User: The target is UPF0235 protein B6U94_03665 from Thermoprotei.

Target sequence: MYKYPIEETRGGVILRISVRTEHVEEKLALEGDSFVFYTPEPPIKGRANAALIRFLHRLFGISTSKIDIIHGVRSKNKIVILRGVSPELITSKIKALFEG

Starting nanobody, numbered sequentially: QVQLQESGGGLVQAGGSLRLSCAASGRTSSIEVTAWFRQTPGKEREFVAAINHEVNLYLYADSVKGRLTISRGNAKNTVSLQMNVLKPDDTAVYYCAARTFENRNSYSYWGQGTQVTVSS

Computed backbone of the complex, before any changes:
Amino acid sequence: MYKYPIEETRGGVILRISVRTEHVEEKLALEGDSFVFYTPEPPIKGRANAALIRFLHRLFGISTSKIDIIHGVRSKNKIVILRGVSPELITSKIKALFEG
Amino acid sequence: QVQLQESGGGLVQAGGSLRLSCAASGRTSSIEVTAWFRQTPGKEREFVAAINHEVNLYLYADSVKGRLTISRGNAKNTVSLQMNVLKPDDTAVYYCAARTFENRNSYSYWGQGTQVTVSS
């Protein structure tokens, strides 16, 4: 049904995430072939990035020290690495949130 | 112990918009996931979109991305489906469904459905 945009790498999993600032609420949407992160935070560097890292920590249960924005720190389009986890773990967590 | 009621369906021309609403009552705090499904006669029910309220994660079917948007409504215990750039293929009965923390194996609660008809 869904092709999750989750890429395996040697050190973990890569997520490609587009960020939308100044949104009325904080949420993550899996929209076809990409993730879109919405945040109330202003378009000030560091604020939206910190919100994204905290959100991914809560969502996947991964320590914030294992979540890095490795590309696009100053861009709406970011590449995030989740260290020490497999694509299968991440996919199963997403499936459990909607499918059981 | 959860009741769901859809509203907002109707007839609209292709390219038009509709906003569906799903009002929940009863033990609404037990709802983990609210989802929209749709069904045309003779076909199986199709997933459209969902919110997991616990983690604020949103999921959309590939067939609706960019045109349909699920959101929490302005009124308490409501979830909306904003439907834009509607096509005749979007014609269906739209159902609101809920999955609760107590039974995460299936969507246990369903509304009666609201008809959306898109004419060319």
């Amino acid at each position: 049904m869904y092709k999750y945009p989750i890429e395996e790498t040697r050190g973990g999993v890569i997520l490609r995430i587009s960020v939308r600032t100044e949104h009325v609420e904080e949420k993550l949407a899996l929209e076809g072939d990409s993730f879109v992160f919405y945040t109330p935070e202003p378009p000030i560097k560091g604020r939206a990035n910190a919100a994204l890292i905290r959100f991914l920590h809560r969502l996947f249960g991964i320590s914030t020290s294992k979540i890095d924005i490795i590309h696009g720190v100053r861009s709406k389009n970011k590449i995030v690495i989740l260290r020490g986890v497999s694509p299968e773990l991440i996919t199963s967590k997403i499936k459990a949130l909607f499918e059981g | 112990q959860v009741q769901l009621q859809e509203s907002g369906g109707g007839l609209v021309q292709a390219g038009g918009s509709l906003r569906l609403s799903c009002a929940a009552s009863g033990r609404t705090s037990s709802i983990e996931v609210t989802a929209w499904f749709r069904q045309t006669p003779g076909k199986e029910r199709e997933f459209v979109a969902a919110i997991n309220h616990e983690v604020n994660l949103y999921l959309y079917a590939d067939s609706v991305k960019g045109r349909l948007t699920i959101s929490r409504g302005n009124a308490k215990n409501t979830v909306s489906l904003q439907m834009n750039v509607l096509k005749p293929d979007d014609t269906a009965v739209y159902y609101c469904a809920a999955r609760t923390f107590e039974n995460r194996n299936s969507y246990s609660y369903w509304g009666q459905g609201t008809q959306v008809t898109v004419s060319s």

All structures and changes in binding here are predicted, not measured.

True or false: changing binder valine 55 to phenylalanine and glutamate 102 to isoleucine is predicted to favor binding.

Advisor: True, and this becomes the working design. In CDR2, Val55 lies against target Leu59 and Leu97; the larger Phe55 also reaches target Arg58, plausibly covering more of that helical surface. Position 102, in CDR3, makes no steady contact either way, though the replacements are not tested apart.

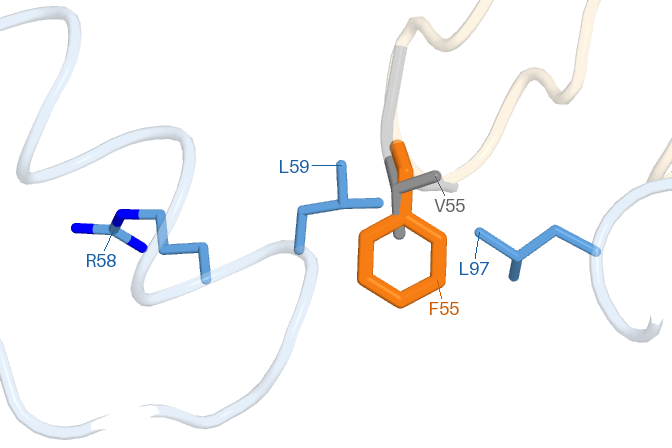
Valine 55 to phenylalanine, with the old side chain gray, the new one orange, and target Arg58, Leu59 and Leu97 blue. Here and below, any dashes link polar atoms that lie close in one sampled model; the text follows the consensus of the predictions, so the two can differ.

User: Are isoleucine 51 to valine, phenylalanine 55 to arginine and leucine 57 to methionine a predicted upgrade or downgrade?

Advisor: An upgrade, and all are carried forward. Arg55 keeps the leucine contacts and hydrogen-bonds to the backbone of target Arg58. Leu57 touches target Leu28, Leu59, Leu97 and Phe98; flexible Met57 adds Ile94, perhaps filling this hydrophobic patch better. Position 51 only grazes the target.

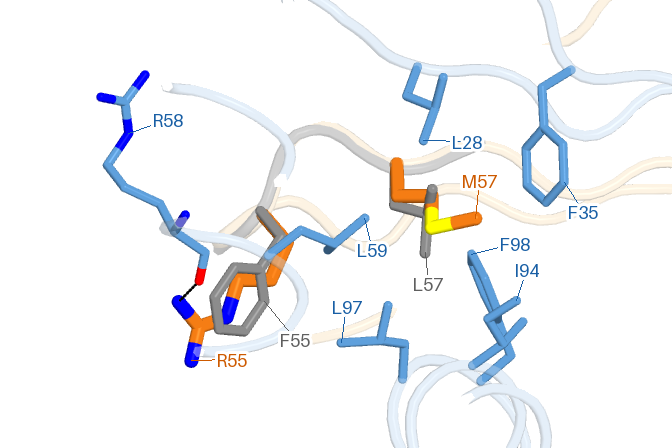
Leucine 57 to methionine and phenylalanine 55 to arginine, near target Leu28, Arg58, Ile94 and Leu97.

User: Is it correct that asparagine 52 to aspartate with leucine 59 to phenylalanine outperforms the working design in prediction?

Advisor: Incorrect; it falls far short, with no reliable binding arrangement. Binder Asn52 hydrogen-bonds to the backbone of target Leu97, and aspartate lacks its donor group. Binder Leu59 touches target Leu30 and Phe98. Either replacement could be responsible.

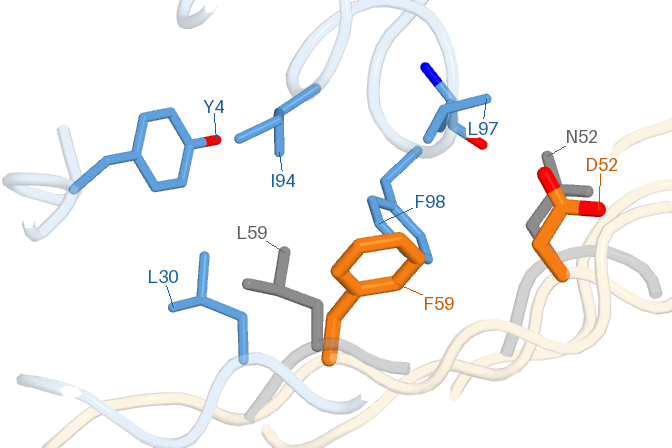
Leucine 59 to phenylalanine and asparagine 52 to aspartate, overlaid on the earlier pose near target Leu30, Leu97 and Phe98.

User: Asparagine 52 to valine, tyrosine 58 to proline and tyrosine 107 to leucine: good idea or bad?

Advisor: Bad; predicted binding drops sharply, and placement is uncertain. Binder Tyr58 pairs its backbone with target Leu28 and Leu30, like a strand in a sheet, which proline would probably disrupt. Valine and leucine also cannot make the side-chain hydrogen bonds of Asn52 and of CDR3's Tyr107, which reaches the target Phe98 backbone.

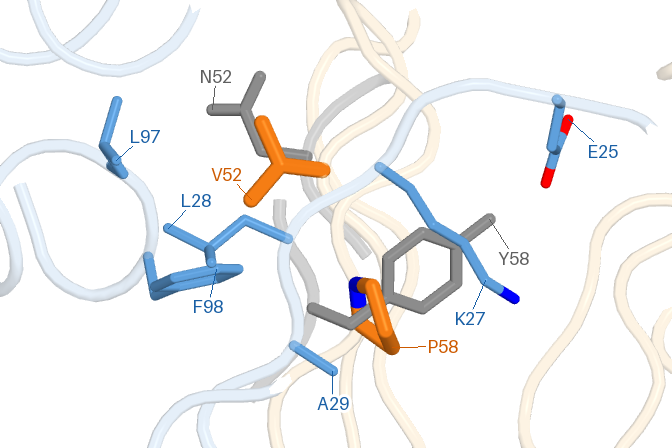
Tyrosine 58 to proline and asparagine 52 to valine, overlaid on the earlier pose near target Leu28, Ala29 and Leu97.

User: True or false: asparagine 52 to methionine, leucine 59 to tryptophan and arginine 99 to tryptophan should favor binding.

Advisor: False; they are predicted to disfavor it strongly, leaving no convincing complex. Binder Arg99, in CDR3, hydrogen-bonds to the backbone of target Phe98 and Glu99. Losing that reach, losing the Asn52 amide or crowding position 59 might each contribute.

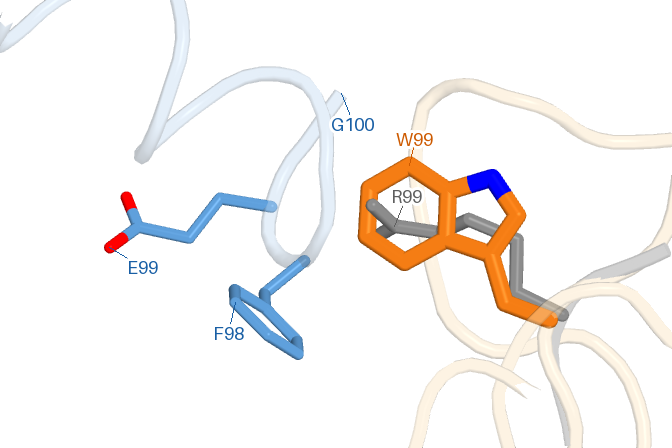
Arginine 99 to tryptophan, overlaid on the earlier pose near target Phe98, Glu99 and Gly100.

User: Is asparagine 52 to phenylalanine with leucine 59 to tyrosine an upgrade or a downgrade?

Advisor: A large predicted downgrade, again without a dependable fit. Phenylalanine cannot reproduce Asn52's hydrogen bond, and tyrosine brings a hydroxyl toward the nonpolar target Leu30 and Phe98. These variants suggest Asn52 matters, though none changes it alone.

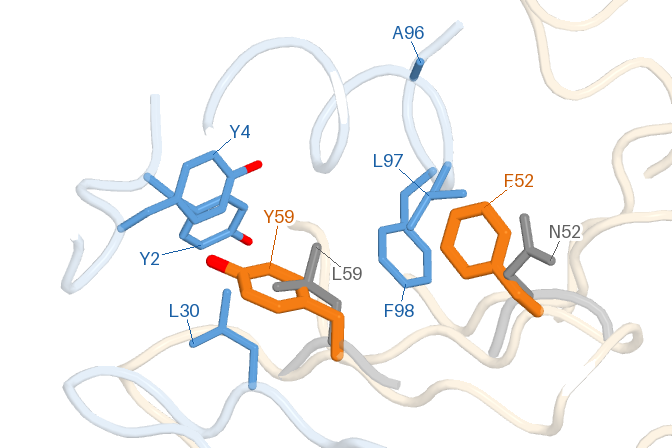
Leucine 59 to tyrosine and asparagine 52 to phenylalanine, overlaid on the earlier pose near target Leu30, Leu97 and Phe98.

User: Does a variant with arginine 55 to proline, leucine 59 to isoleucine and tyrosine 107 to phenylalanine outperform the working design?

Advisor: No; it is predicted to do far worse and cannot be placed confidently. Proline gives up Arg55's hydrogen bond and may distort CDR2. Isoleucine reshapes the side chain facing target Leu30, and Phe107 lacks the hydroxyl for bonding to target Phe98.

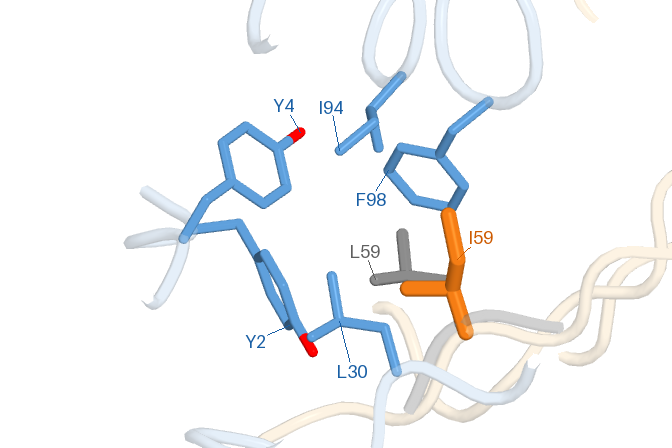
Leucine 59 to isoleucine, near target Tyr4, Leu30 and Phe98.

User: Arginine 55 to phenylalanine and methionine 57 to phenylalanine: good idea or bad?

Advisor: Good; predicted affinity rises, making this the working design. Phe57 keeps methionine's contacts and adds target Leu30 and Phe35, so the ring seems to fill the hydrophobic patch more fully. Phe55 trades the hydrogen bond to target Arg58 for packing against it.

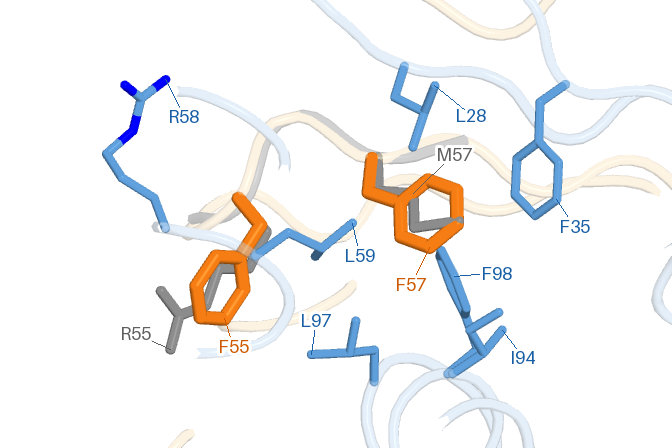
Methionine 57 to phenylalanine and arginine 55 to phenylalanine, near target Phe35, Arg58, Ile94 and Phe98.

User: True or false: phenylalanine 55 to tryptophan with tyrosine 58 to isoleucine would favor binding.

Advisor: False; predicted binding is much weaker. Trp55 touches the same target residues as before, and Ile58 preserves the backbone pairing and the packing on target Lys27 and Ala29. Binder Phe57 loses target Leu30, but the contacts hardly explain so large a drop.

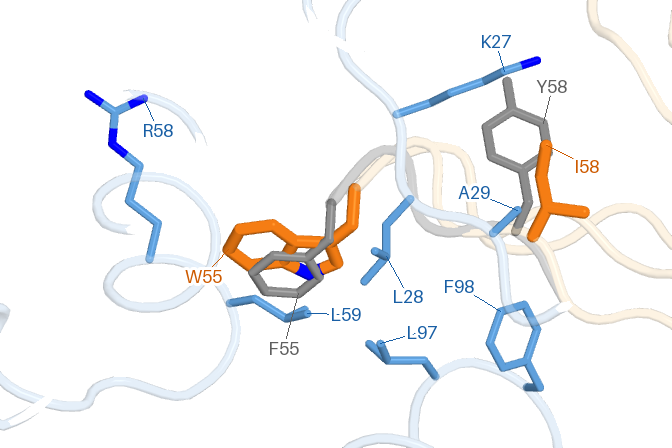
Tyrosine 58 to isoleucine and phenylalanine 55 to tryptophan, near target Lys27, Ala29, Arg58 and Leu97.

User: Upgrade or downgrade: alanine 50 to isoleucine, asparagine 56 to leucine and phenylalanine 57 to tryptophan?

Advisor: A steep predicted downgrade, with no trustworthy pose. Leucine cannot replace binder Asn56's hydrogen bond to the target Glu26 backbone. Ala50 already touches target Phe98, and Phe57 is well surrounded, so larger side chains may not fit.

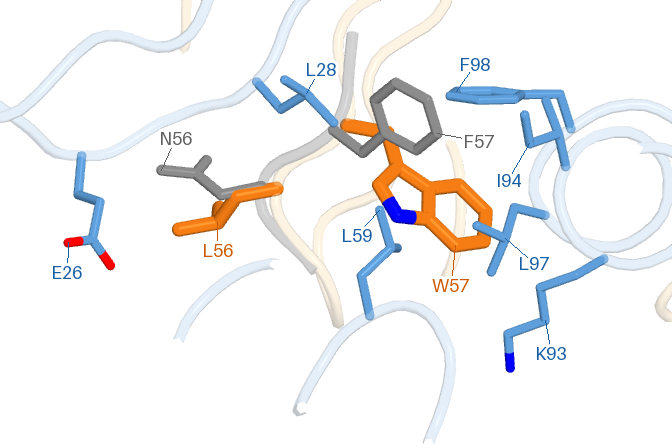
Phenylalanine 57 to tryptophan and asparagine 56 to leucine, overlaid on the earlier pose near target Glu26, Leu28 and Ile94.

User: Is it correct that glutamate 32 to aspartate with phenylalanine 57 to leucine beats the working design?

Advisor: Incorrect; it underperforms badly in prediction. Leu57 loses the ring's contacts with target Leu30, Phe35 and Ile94. Position 32, in CDR1, has no stable contact before or after, so an underfilled hydrophobic patch is the likelier cause.

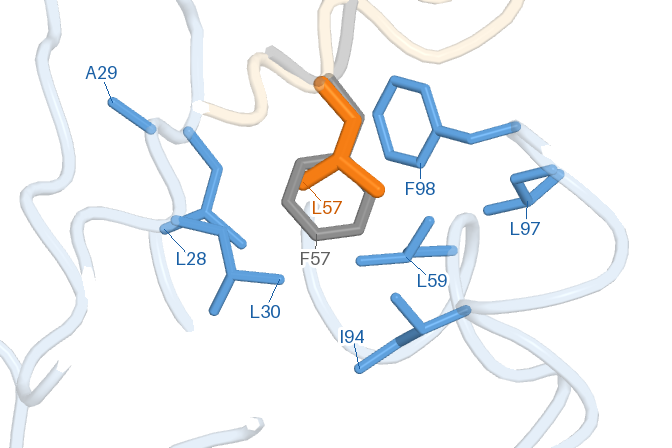
Phenylalanine 57 to leucine, near target Leu28, Leu30, Ile94 and Phe98.

User: Valine 51 to leucine and tyrosine 58 to arginine: good idea or bad?

Advisor: Bad; computed binding falls a long way. Binder Arg58 gains a salt bridge with target Glu25 but sits near the likewise positive target Lys27, and framework Tyr60 loses its backbone bond to target Leu30. Repulsion and looser pairing may outweigh the bridge. Position 51 remains peripheral.

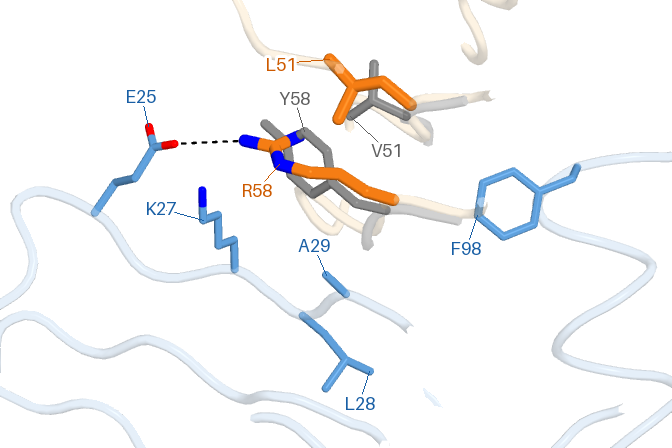
Tyrosine 58 to arginine and valine 51 to leucine, near target Glu25, Lys27 and Phe98.

User: True or false: tyrosine 58 to asparagine, leucine 59 to isoleucine and arginine 99 to serine would favor binding.

Advisor: False; the prediction is far worse, and no clear complex emerges. Asparagine offers less surface to target Lys27 and Ala29, isoleucine alters the shape facing target Phe98, and serine is probably too short for Arg99's bonds to the target backbone.

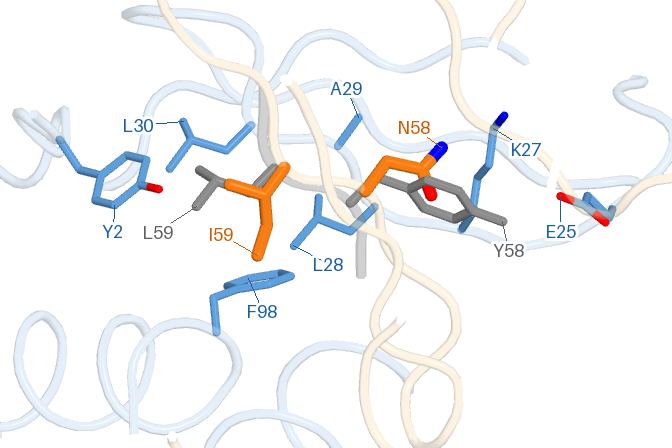
Leucine 59 to isoleucine and tyrosine 58 to asparagine, overlaid on the earlier pose near target Lys27, Ala29 and Leu30.

User: Upgrade or downgrade: valine 51 to isoleucine, leucine 59 to phenylalanine and asparagine 105 to lysine?

Advisor: A predicted upgrade, and the new working design. Phe59 keeps target Leu30 and Phe98 and exchanges target Tyr2 for Tyr4, plausibly suiting these aromatic neighbors. Ile51 makes no steady contact, and Lys105 only brushes target Gly100. Since Phe59 is tolerated here, Asp52 becomes the stronger suspect in the third step.

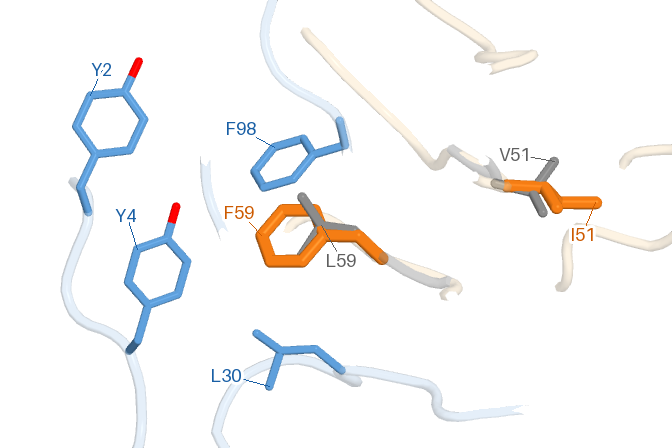
Leucine 59 to phenylalanine and valine 51 to isoleucine, near target Tyr4, Leu30 and Phe98.

User: Does phenylalanine 55 to tyrosine with phenylalanine 59 to isoleucine outperform the working design?

Advisor: No; it is predicted to underperform. Tyr55 keeps the leucine contacts and touches target Arg58, but Ile59 loses target Tyr4. Binder Phe47, Arg99 and Tyr107 also shed contacts while others gain some. The missing ring at 59 is a plausible, unproven cause.

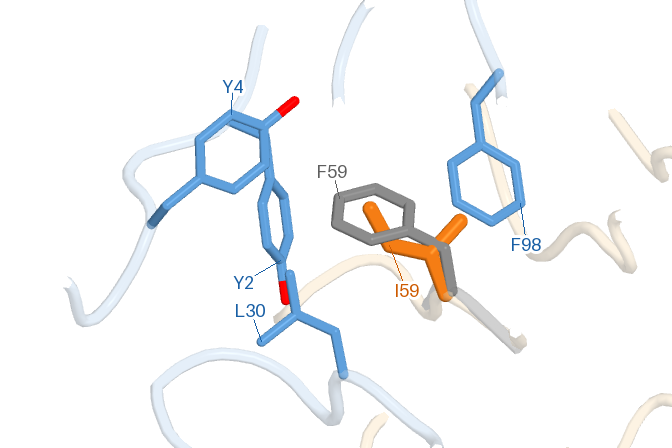
Phenylalanine 59 to isoleucine, near target Tyr4, Leu30 and Phe98.

User: Asparagine 56 to lysine and phenylalanine 59 to tryptophan: good idea or bad?

Advisor: Bad; predicted binding drops steeply, with no credible placement. Lysine gives up the amide that bonds to target Glu26 and brings positive charge near target Lys27. Tryptophan may be too bulky among target Tyr4, Leu30 and Phe98.

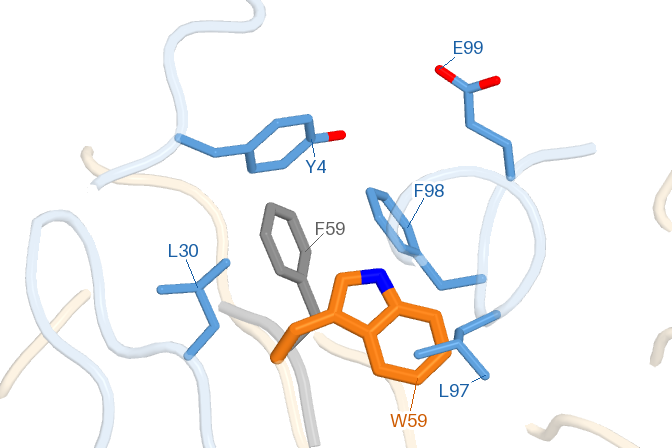
Phenylalanine 59 to tryptophan, overlaid on the earlier pose near target Tyr4, Leu30 and Phe98.

User: Which design is best overall, and what does this target want?

Advisor: The design from step fourteen, which has a confidently modelled interface and is predicted to bind far better than the start. It carries Phe55, Phe57, Phe59, Ile102 and Lys105.

Its sequence: QVQLQESGGGLVQAGGSLRLSCAASGRTSSIEVTAWFRQTPGKEREFVAAINHEFNFYFYADSVKGRLTISRGNAKNTVSLQMNVLKPDDTAVYYCAARTFINRKSYSYWGQGTQVTVSS

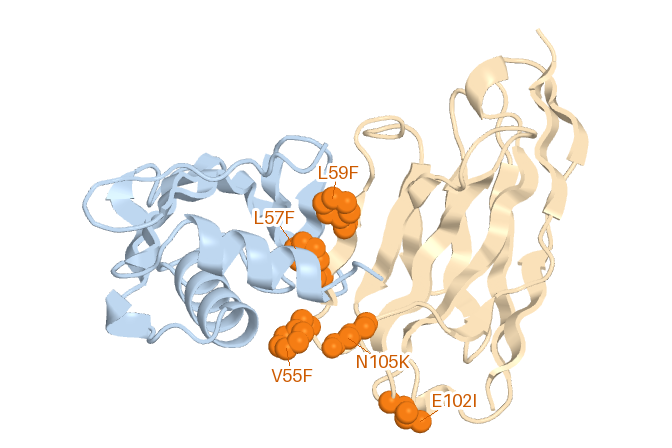
The final complex, target pale blue and binder pale orange, with side chains that differ from the start as orange spheres.

The predictions favor a CDR2 that pairs its backbone with target Leu28 and Leu30, through binder Asn56, Tyr58 and the adjoining Tyr60. They favor phenylalanine at binder 55, 57 and 59, covering target Tyr4, Leu28, Leu30, Leu59, Leu97 and Phe98, although arginine is also tolerated at 55.

Around that core, they favor keeping hydrogen-bond donors: binder Asn52, Arg99 and Tyr107 for the backbone near the target's C-terminus, Asn56 for target Glu26, and Tyr58 for target Glu25. Framework Arg72 and Lys65 add salt bridges to target Glu25 and Asp33.

Avoid tryptophan or smaller aliphatic residues in place of the phenylalanines, proline at 55 or 58, positive charge beside target Lys27, and loss of those donors. Every step combines replacements, so each preference for a single position is an inference.